# Mutations in a minibinder against a bacterial DUF1579 domain

An aspartate sits on a β-strand of this bacterial DUF1579 domain-containing protein, placing a charged group beside a patch of leucine and methionine side chains. That strand and the nearby loops formed the site for a 70-residue helical minibinder.

Target sequence: MAGNDNARTARQTPKPNPDLKGLEKLIGTWKVSGGLQGTNTFEWTEGGFFLIQRFDFERDGHPIKGIEIIGHEQKFGEEPSKEIKTRVYSFMDGMTLDYVYEMDDEGLTIWMDKKGSSGYMKGTFSDDGNTMNVEWFYPGGGYKATATKVK

Starting binder sequence: SRRAILASLLRRYEEVAREHADEADDPPSPVSSPLFGFARDFLRGALARDLSTESTVDLALYLHRQLFGE

The two are predicted to dock like this:
């Protein structure tokens, strides 16, 4: 009987998952350079339940453009997902890819597909939060990039 | 085996790359897709370094489904 989400929801306005607040560090526009270059913009969606990222990059002469929707999955009558789950929508070829985001005091981790994946990213922030050093890891490779907040 | 799975997946990418070798600069094309290139490099690297862990196979299979619908 305890844990009926509908009963608790009736007493309170639905609110975004508190762990999304850690992603506030990402909000804004970033200029990215290094292993790829371009512009990356994060904004809160209406209601605050998701971030939407718009990326406009180039790597080795190939454009990489699209959006990513970042947040918790929620179905009626169920708890929101524990993980911050995301989906990228590529404007180049219509492909979609799923990721998991984790933010803590050490920085941002992004896992391809699911947590524990062999493909993942680590991002660490400068003291003022205006620079993020990014490294992607995967078997056989990886790359580094630097993101600098311009707005 | 895990290594055999990775090798089989890589063979698919190599076949597609050969079939489309002259289309590298003509999007949309498998060989011009950043995801295709990443997946092929990932598989090559995993096999070259004998990295056939469960998580590596899981990611390889996920990428294959996203690219080929299989």
């Amino acid at each position: 009987m305890a844990g009926n989400d509908n009963a608790r929801t009736a007493r309170q306005t639905p609110k975004p998952n508190p762990d999304l607040k850690g992603l506030e560090k990402l909000i804004g526009t970033w200029k990215v350079s290094g292993g790829l270059q371009g512009t990356n913009t994060f904004e809160w969606t209406e209601g605050g339940f998701f971030l939407i990222q718009r990326f406009d990059f180039e790597r080795d002469g190939h454009p990489i453009k699209g959006i990513e929707i970042i947040g918790h999955e929620q179905k009626f009558g169920e708890e929101p997902s524990k993980e911050i789950k995301t989906r990228v929508y590529s404007f180049m070829d219509g492909m979609t890819l799923d990721y998991v985001y984790e933010m803590d005091d050490e920085g941002l981790t992004i896992w391809m597909d699911k947590k524990g994946s062999s493909g993942y990213m680590k991002g660490t922030f400068s003291d003022d939060g205006n620079t993020m050093n990014v490294e992607w890891f995967y078997p056989g490779g990886g790359y580094k990039a630097t993101a600098t907040k311009v707005k | 085996s895990r290594r055999a799975i990775l090798a089989s997946l890589l063979r698919r990418y190599e076949e597609v790359a050969r079939e489309h070798a002259d289309e590298a600069d003509d999007p949309p094309s498998p060989v011009s897709s950043p995801l295709f290139g990443f997946a092929r490099d990932f598989l090559r690297g995993a096999l070259a370094r004998d990295l056939s862990t469960e998580s590596t196979v899981d990611l390889a299979l996920y990428l294959h489904r996203q690219l080929f619908g299989e």

All structures were computed, and every effect on binding was judged from a modelled interface, without experimental measurement. Below, mutations are always in the binder, and residues numbered above 70 belong to the target.

Initially, binder helix 2 laid Leu35 against Leu97, Phe38 against Met112 and Tyr138, Phe42 against Pro139, and Arg49 against Gly140. On helix 3, Tyr62 hydrogen-bonded to the aspartate, Asp98, while Asp58 formed a salt bridge with Lys114 and Thr56 hydrogen-bonded to Ser118. Ser33, in a loop, hydrogen-bonded to Asp93. Each variant was made from, and compared with, the best design so far.

## Arg49→Trp/Tyr62→Met

With Arg49→Trp/Tyr62→Met, predicted affinity decreased sharply. Tyr62 had hydrogen-bonded to both the side chain and backbone of Asp98; methionine lay against Leu97 and Asp113 but formed neither bond. Trp49 only grazed Gly140, so either mutation could have contributed.

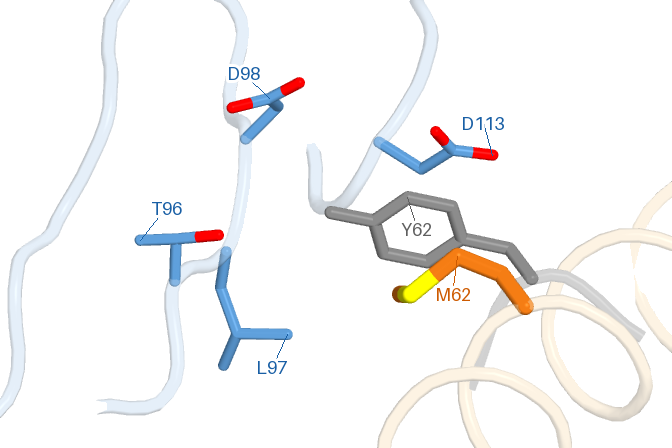
Tyr62→Met beside Leu97, Asp98 and Asp113, with the old side chain gray, the new one orange and target residues blue. Each close-up shows one of several predicted models, with close polar atoms joined by dashes; the discussion ignores those that don't recur across predictions.

## Leu35→Phe/Leu63→Met

Leu35→Phe/Leu63→Met left predicted affinity about the same. Phe35 kept the Leu97 contact and reached Met95, suggesting room for a larger hydrophobic group. Met63, on helix 3, was as marginal at the interface as leucine, and Asp58 lost its packing against Lys114. The starting design was retained.

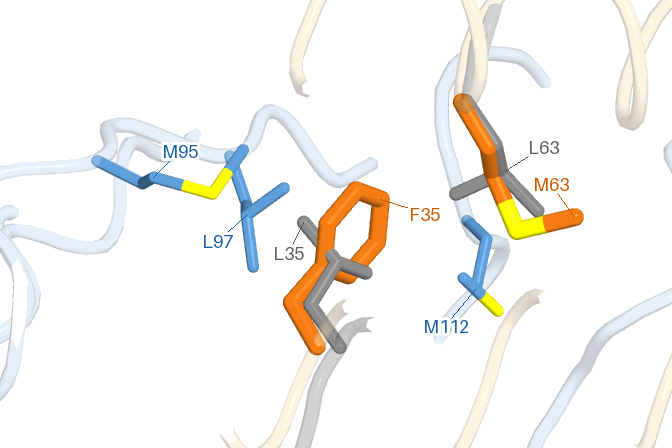
Leu35→Phe/Leu63→Met with Met95, Leu97 and Met112.

## Leu35→Lys/Leu51→Tyr

Leu35→Lys/Leu51→Tyr was predicted to impair binding severely. Lys35 found no stable partner, whereas Tyr51, in the loop between helices 2 and 3, still rested on Pro139. The binder shifted, bringing Pro30 onto Trp136 and Pro34 onto Leu97. A charged side chain facing the greasy Leu97 patch was the likelier cause.

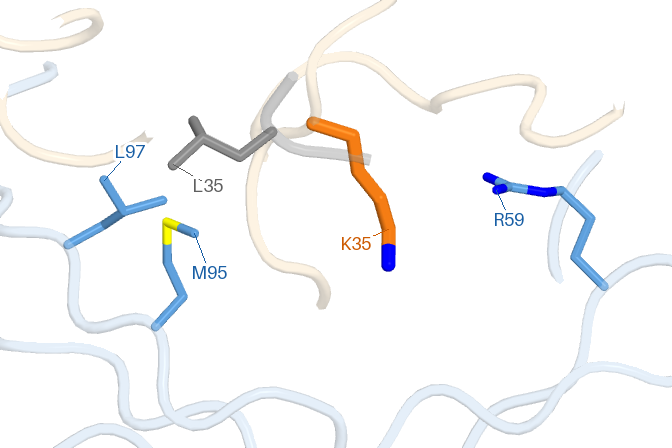
Leu35→Lys with the target's Arg59, Met95 and Leu97.

## Ser33→His/Tyr62→Asn

The Ser33→His/Tyr62→Asn variant scored far below the starting design and could not be placed reliably on the target. It removed the hydroxyls of the residues bonded to Asp93 and Asp98. Asparagine is polar, but was probably too short to stand in for tyrosine.

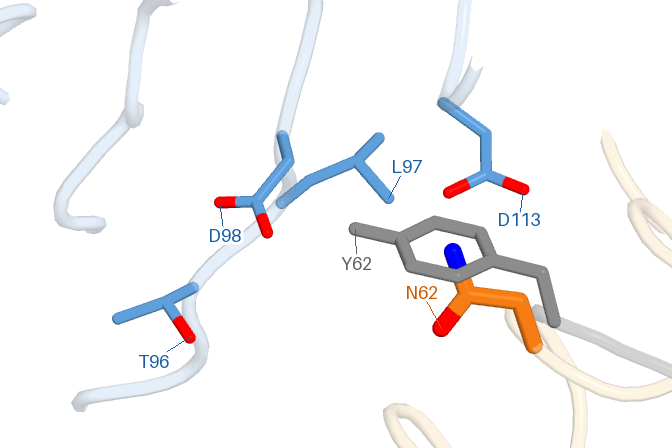
Tyr62→Asn near Leu97, Asp98 and Asp113.

## Ala46→Phe/Leu63→Phe

For Ala46→Phe/Leu63→Phe, the predicted loss of affinity was large. Both rings made closer contact than their predecessors, Phe46 on helix 2 with Pro139 and Phe63 with Met112. However, Leu51 came away from Pro139 and Leu67 from Met95, suggesting that added bulk had displaced neighbouring contacts.

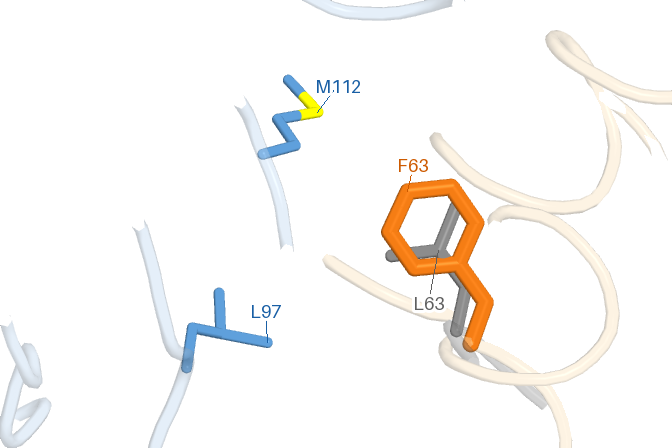
Leu63→Phe beside Leu97 and Met112.

## Tyr62→Phe/Leu67→Val

Tyr62→Phe/Leu67→Val lowered predicted affinity steeply. Phe62 lay against Leu97, Asp98 and Asp113, but without a hydroxyl it made no hydrogen bonds to Asp98. The ring alone appeared insufficient, although the shorter Val67, near the end of helix 3, also withdrew from Met95.

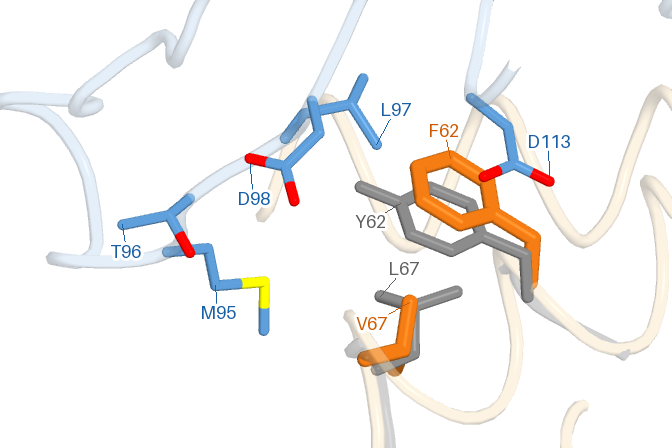
Tyr62→Phe/Leu67→Val with Met95, Leu97, Asp98 and Asp113.

## Leu51→Glu/Leu63→Ile

Leu51→Glu/Leu63→Ile scored level with the starting design and was not kept. Glu51 preserved the Pro139 contact, plausibly through its methylene groups, and Ile63 only brushed Met112. Leu67 lost its contact with Met95 at no evident net cost.

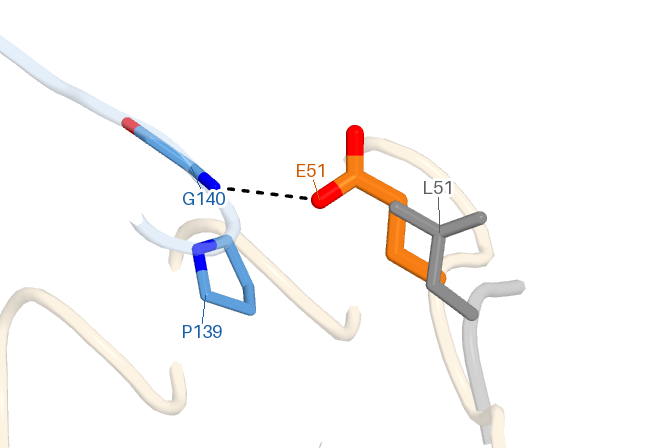
Leu51→Glu next to Pro139 and Gly140.

## Ser32→Gly/Gln66→Arg

No appreciable change in binding was predicted for Ser32→Gly/Gln66→Arg. Loop position 32 had no lasting target contact in either form. On helix 3, Arg66 retained glutamine's Leu97 contact and added hydrogen bonds to the side chain and backbone of Thr96. It also approached the positively charged Arg87, which may have offset those gains.

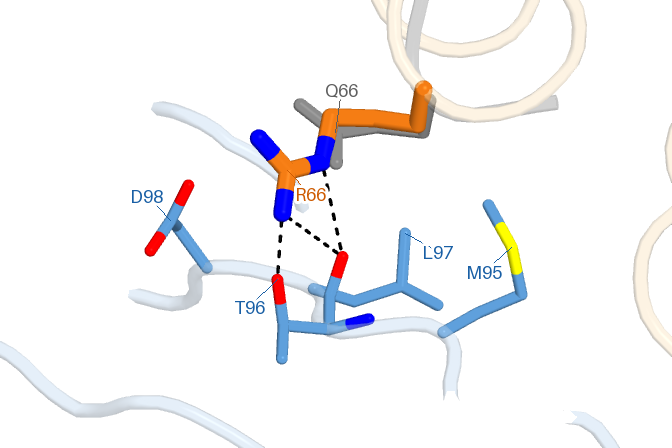
Gln66→Arg along Met95, Thr96, Leu97 and Asp98.

## Ser32→Gly/Leu67→Thr

After Ser32→Gly/Leu67→Thr, predicted affinity was essentially unchanged, and the starting design remained the best so far. Gly32 stayed clear of the target, and Thr67 scarcely reached Met95. The Leu67 contact thus seemed dispensable, pointing to the missing hydroxyl as the main problem in Tyr62→Phe/Leu67→Val.

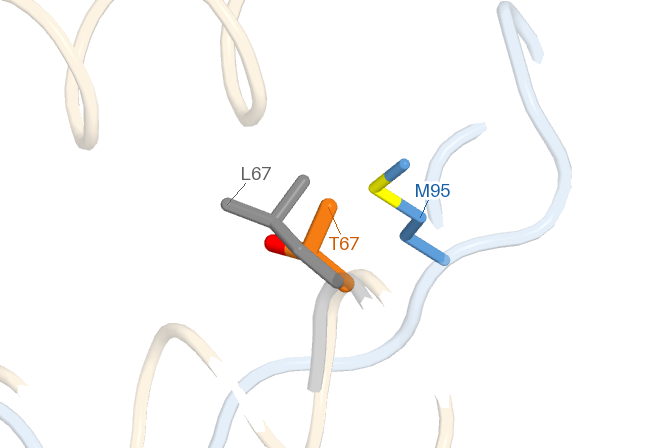
Leu67→Thr near Met95.

## Tyr62→His/Gln66→Arg

Tyr62→His/Gln66→Arg was predicted to weaken binding greatly. His62 touched Asp113 but lost the hydrogen bonds to Asp98. Arg66 again bonded to Thr96 near Arg87, and now also formed a salt bridge with Asp98. Since Arg66 had been tolerated earlier, the loss probably arose at position 62, and the salt bridge did not make up for it.

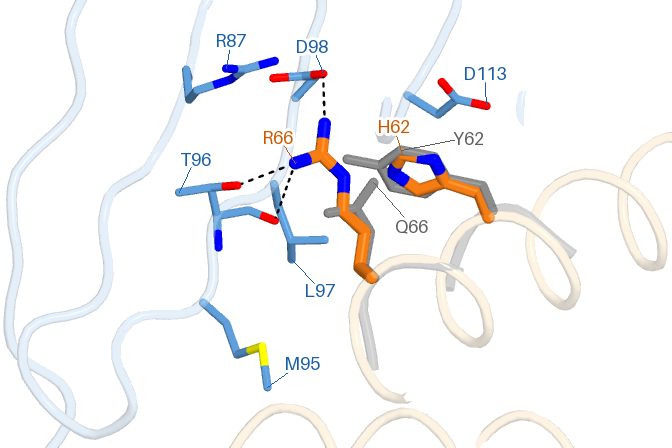
Tyr62→His/Gln66→Arg with Arg87, Thr96, Asp98 and Asp113.

## Ser55→Thr/Leu59→Lys

Ser55→Thr/Leu59→Lys scored well below the best design so far, by a wide margin and with no dependable binding mode. On helix 3, Ser55 had skimmed Gly116 and Ser118, while Leu59 lay loosely over Met112, Asp113 and the Ser117–Gly119 loop segment. Burying a lysine there may have been costly, though the branched threonine could also have interfered.

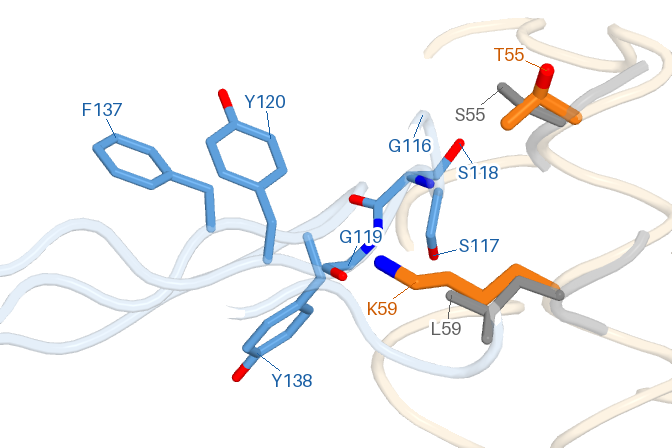
Ser55→Thr/Leu59→Lys laid onto the earlier design's pose, near Gly116–Tyr120 and Tyr138.

## Leu35→Ala/Tyr62→Gly

Predicted affinity decreased with Leu35→Ala/Tyr62→Gly. Ala35 hardly reached Leu97, Gly62 lost the Asp98 bonds, and Asp58 parted from Lys114. New contacts appeared: Pro34 met Met92, the Ser55 backbone bonded to Ser118, and Arg65 formed a salt bridge with Asp113. These may explain why the decline was smaller than in the other Tyr62 variants.

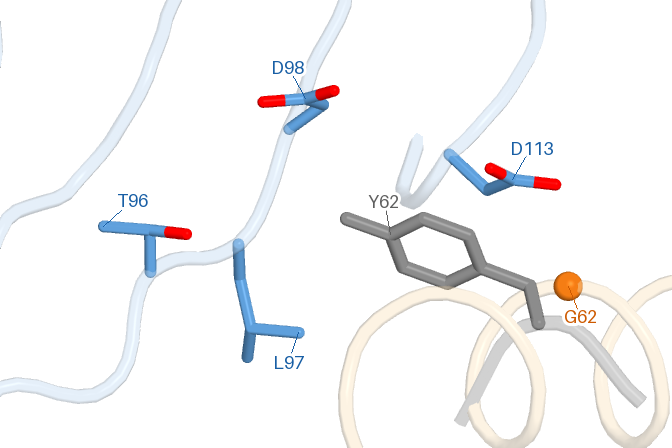
Tyr62→Gly near Leu97, Asp98 and Asp113.

## Ala46→Phe/Ser55→Gln

The Ala46→Phe/Ser55→Gln pair brought a large decrease in predicted affinity, and the binder's placement became uncertain. Both mutations enlarged small residues that had just reached target loops, Ala46 at Pro139 and Ser55 at Gly116 and Ser118. Crowding was plausible, particularly as the earlier Phe46 variant had also fared badly.

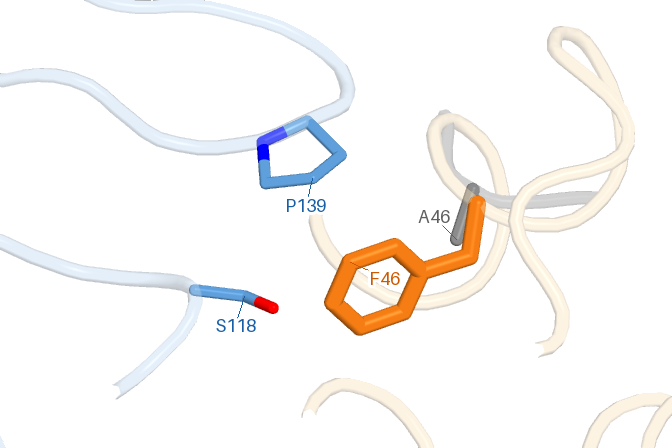
Ala46→Phe with Ser118 and Pro139.

## Leu35→Phe/Ser52→Ile

Leu35→Phe/Ser52→Ile was predicted to bind about as well as the starting design, which was kept. Phe35 again covered Leu97, this time also touching Ser90, while loop position 52 made no persistent contact before or after. The larger ring again appeared acceptable without offering an advantage.

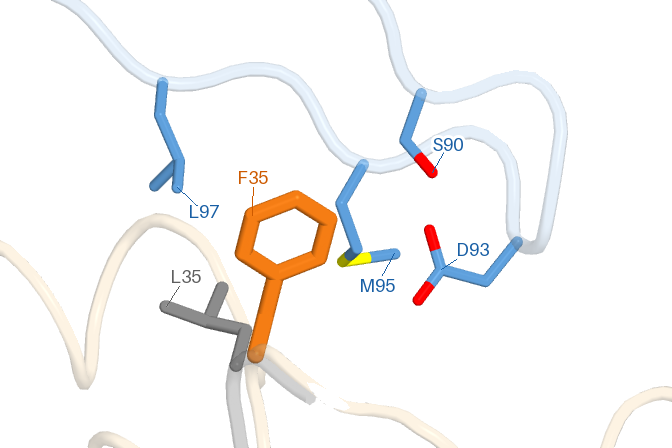
Leu35→Phe among Ser90, Asp93, Met95 and Leu97.

## Arg49→Glu/Gln66→Val

With Arg49→Glu/Gln66→Val, predicted affinity increased, and this variant became the best design so far. Val66 kept the Leu97 contact, replacing a flexible polar side chain with a compact nonpolar one that may suit a leucine better. Glu49 only grazed Pro139 and Gly140, and Leu67 lost its Met95 contact. The contacts did not clearly explain the gain or assign it to either mutation.

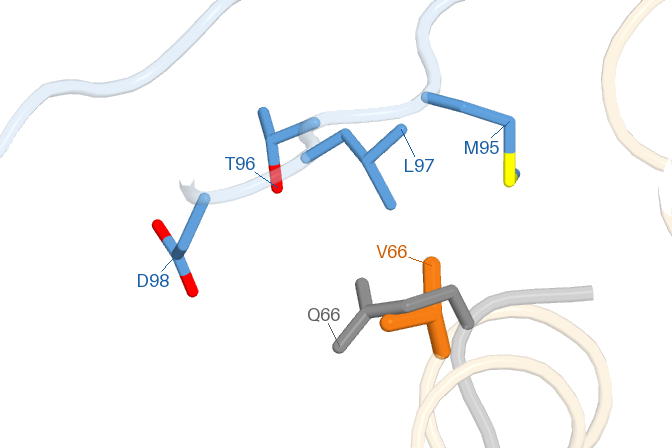
Gln66→Val beside Met95, Thr96, Leu97 and Asp98.

## Phe38→Met/Asp41→Phe

Added to the Glu49/Val66 design, Phe38→Met/Asp41→Phe was predicted to impair binding drastically, leaving no well-defined complex. Phe38 had spanned Met112 and Tyr138, a role that a flexible methionine might fill poorly. Asp41, on the same helix, had only skirted Pro139, so a ring there may also have been hard to accommodate.

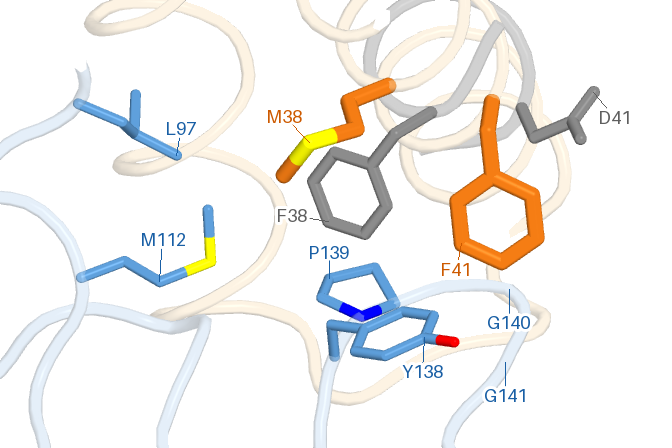
Phe38→Met/Asp41→Phe laid onto the earlier design's pose, near Met112, Tyr138 and Pro139.

## Phe42→Tyr/Ala46→Asp

Phe42→Tyr/Ala46→Asp fell far below the best design so far in predicted affinity, and its position on the target was unresolved. Phe42 had rested on Pro139, with Ala46 just in reach one helical turn away. A hydroxyl and a carboxylate beside this nonpolar ring would probably have been costly to remove from water.

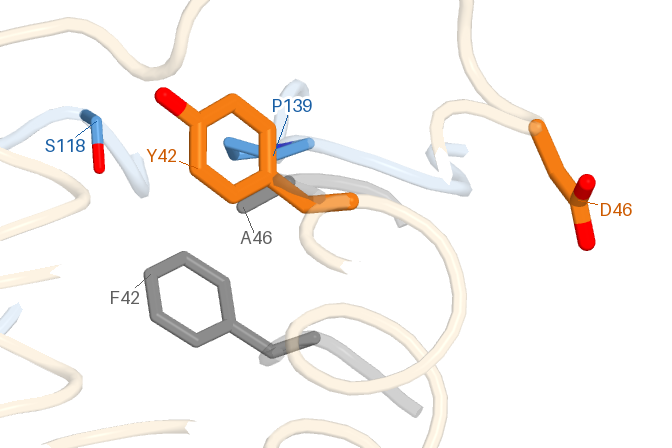
Phe42→Tyr/Ala46→Asp laid onto the earlier design's pose, with Ser118 and Pro139.

## Ser55→Pro/Leu63→Phe

Ser55→Pro/Leu63→Phe was predicted to improve binding and was carried forward together with Glu49 and Val66. Two glancing contacts became firm ones, Pro55 against Ser117 and Phe63 against Met112. Proline is well suited to the start of a helix, and aromatic rings pair well with methionine. Neither mutation was tested alone, but the result suggested that Phe46 had been the liability in Ala46→Phe/Leu63→Phe, although the background also differed.

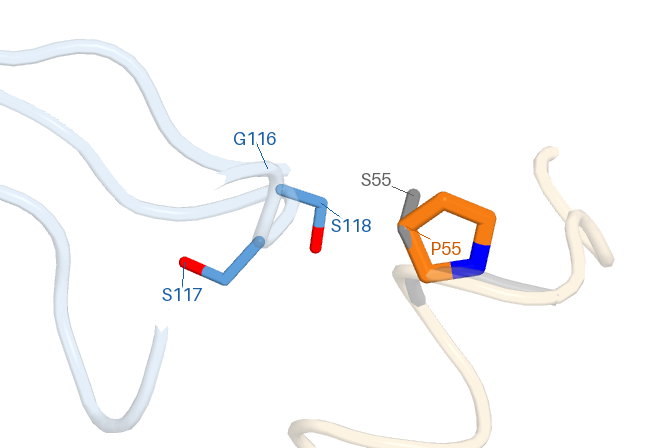
Ser55→Pro against Gly116, Ser117 and Ser118.

## Leu35→Met/Leu59→Ile

The Leu35→Met/Leu59→Ile variant scored below the best design so far and was discarded. In that design, Leu35 touched both Met95 and Leu97, whereas Met35 kept only Leu97. Ile59 added Asp113 to leucine's Met112 contact. Elsewhere, Phe42 gained Tyr138 and the Thr56 backbone bonded to Ser118, but Pro55 left Ser117 and Tyr62 left Leu97. Even these conservative changes appeared to disturb the fit.

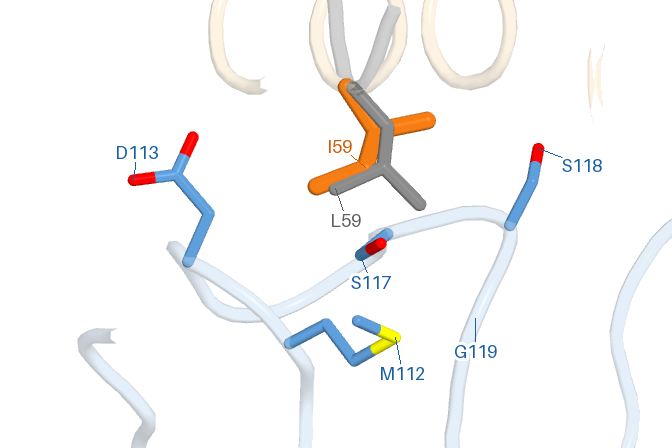
Leu59→Ile with Met112, Asp113 and Ser117–Gly119.

## The final design and the preferences of the site

The best design overall carried Arg49→Glu/Ser55→Pro/Leu63→Phe/Gln66→Val. Its predicted affinity was far above that of the starting design, and its interface was modelled with confidence. In this complex, Glu49 hydrogen-bonded to the backbone of Gly140.

Final binder sequence: SRRAILASLLRRYEEVAREHADEADDPPSPVSSPLFGFARDFLRGALAEDLSTEPTVDLALYFHRVLFGE

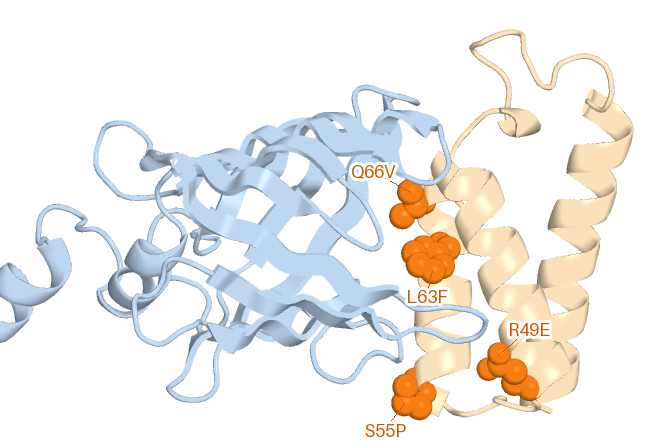
The final complex, with the target pale blue, the binder pale orange and side chains that differ from the start as orange spheres.

The predictions most consistently favored tyrosine at binder position 62, with its ring against Leu97 and Asp113 and hydrogen bonds to Asp98. Every variant that replaced it scored lower, although each carried a second mutation. The polar contacts of Ser33 with Asp93, Thr56 with Ser118 and Asp58 with Lys114 were also present in the final design, but were not tested individually.

Around these, the predictions favored closely fitted nonpolar side chains: leucine or phenylalanine at 35 and valine at 66 over Leu97; Phe38, Leu59 and Phe63 around Met112; Phe42 on Pro139; and Pro55 against Ser117. Glu49 accompanied a gain at the Gly140 edge, while positions 32, 51, 52 and 67 tolerated some substitution.

The predictions argued against losing the Tyr62 hydroxyl, placing lysine at 35 or 59, and putting bulk or charge at 46 beside Pro139. Additional contacts were not enough in themselves, and the site appeared to favor those that left the existing fit intact.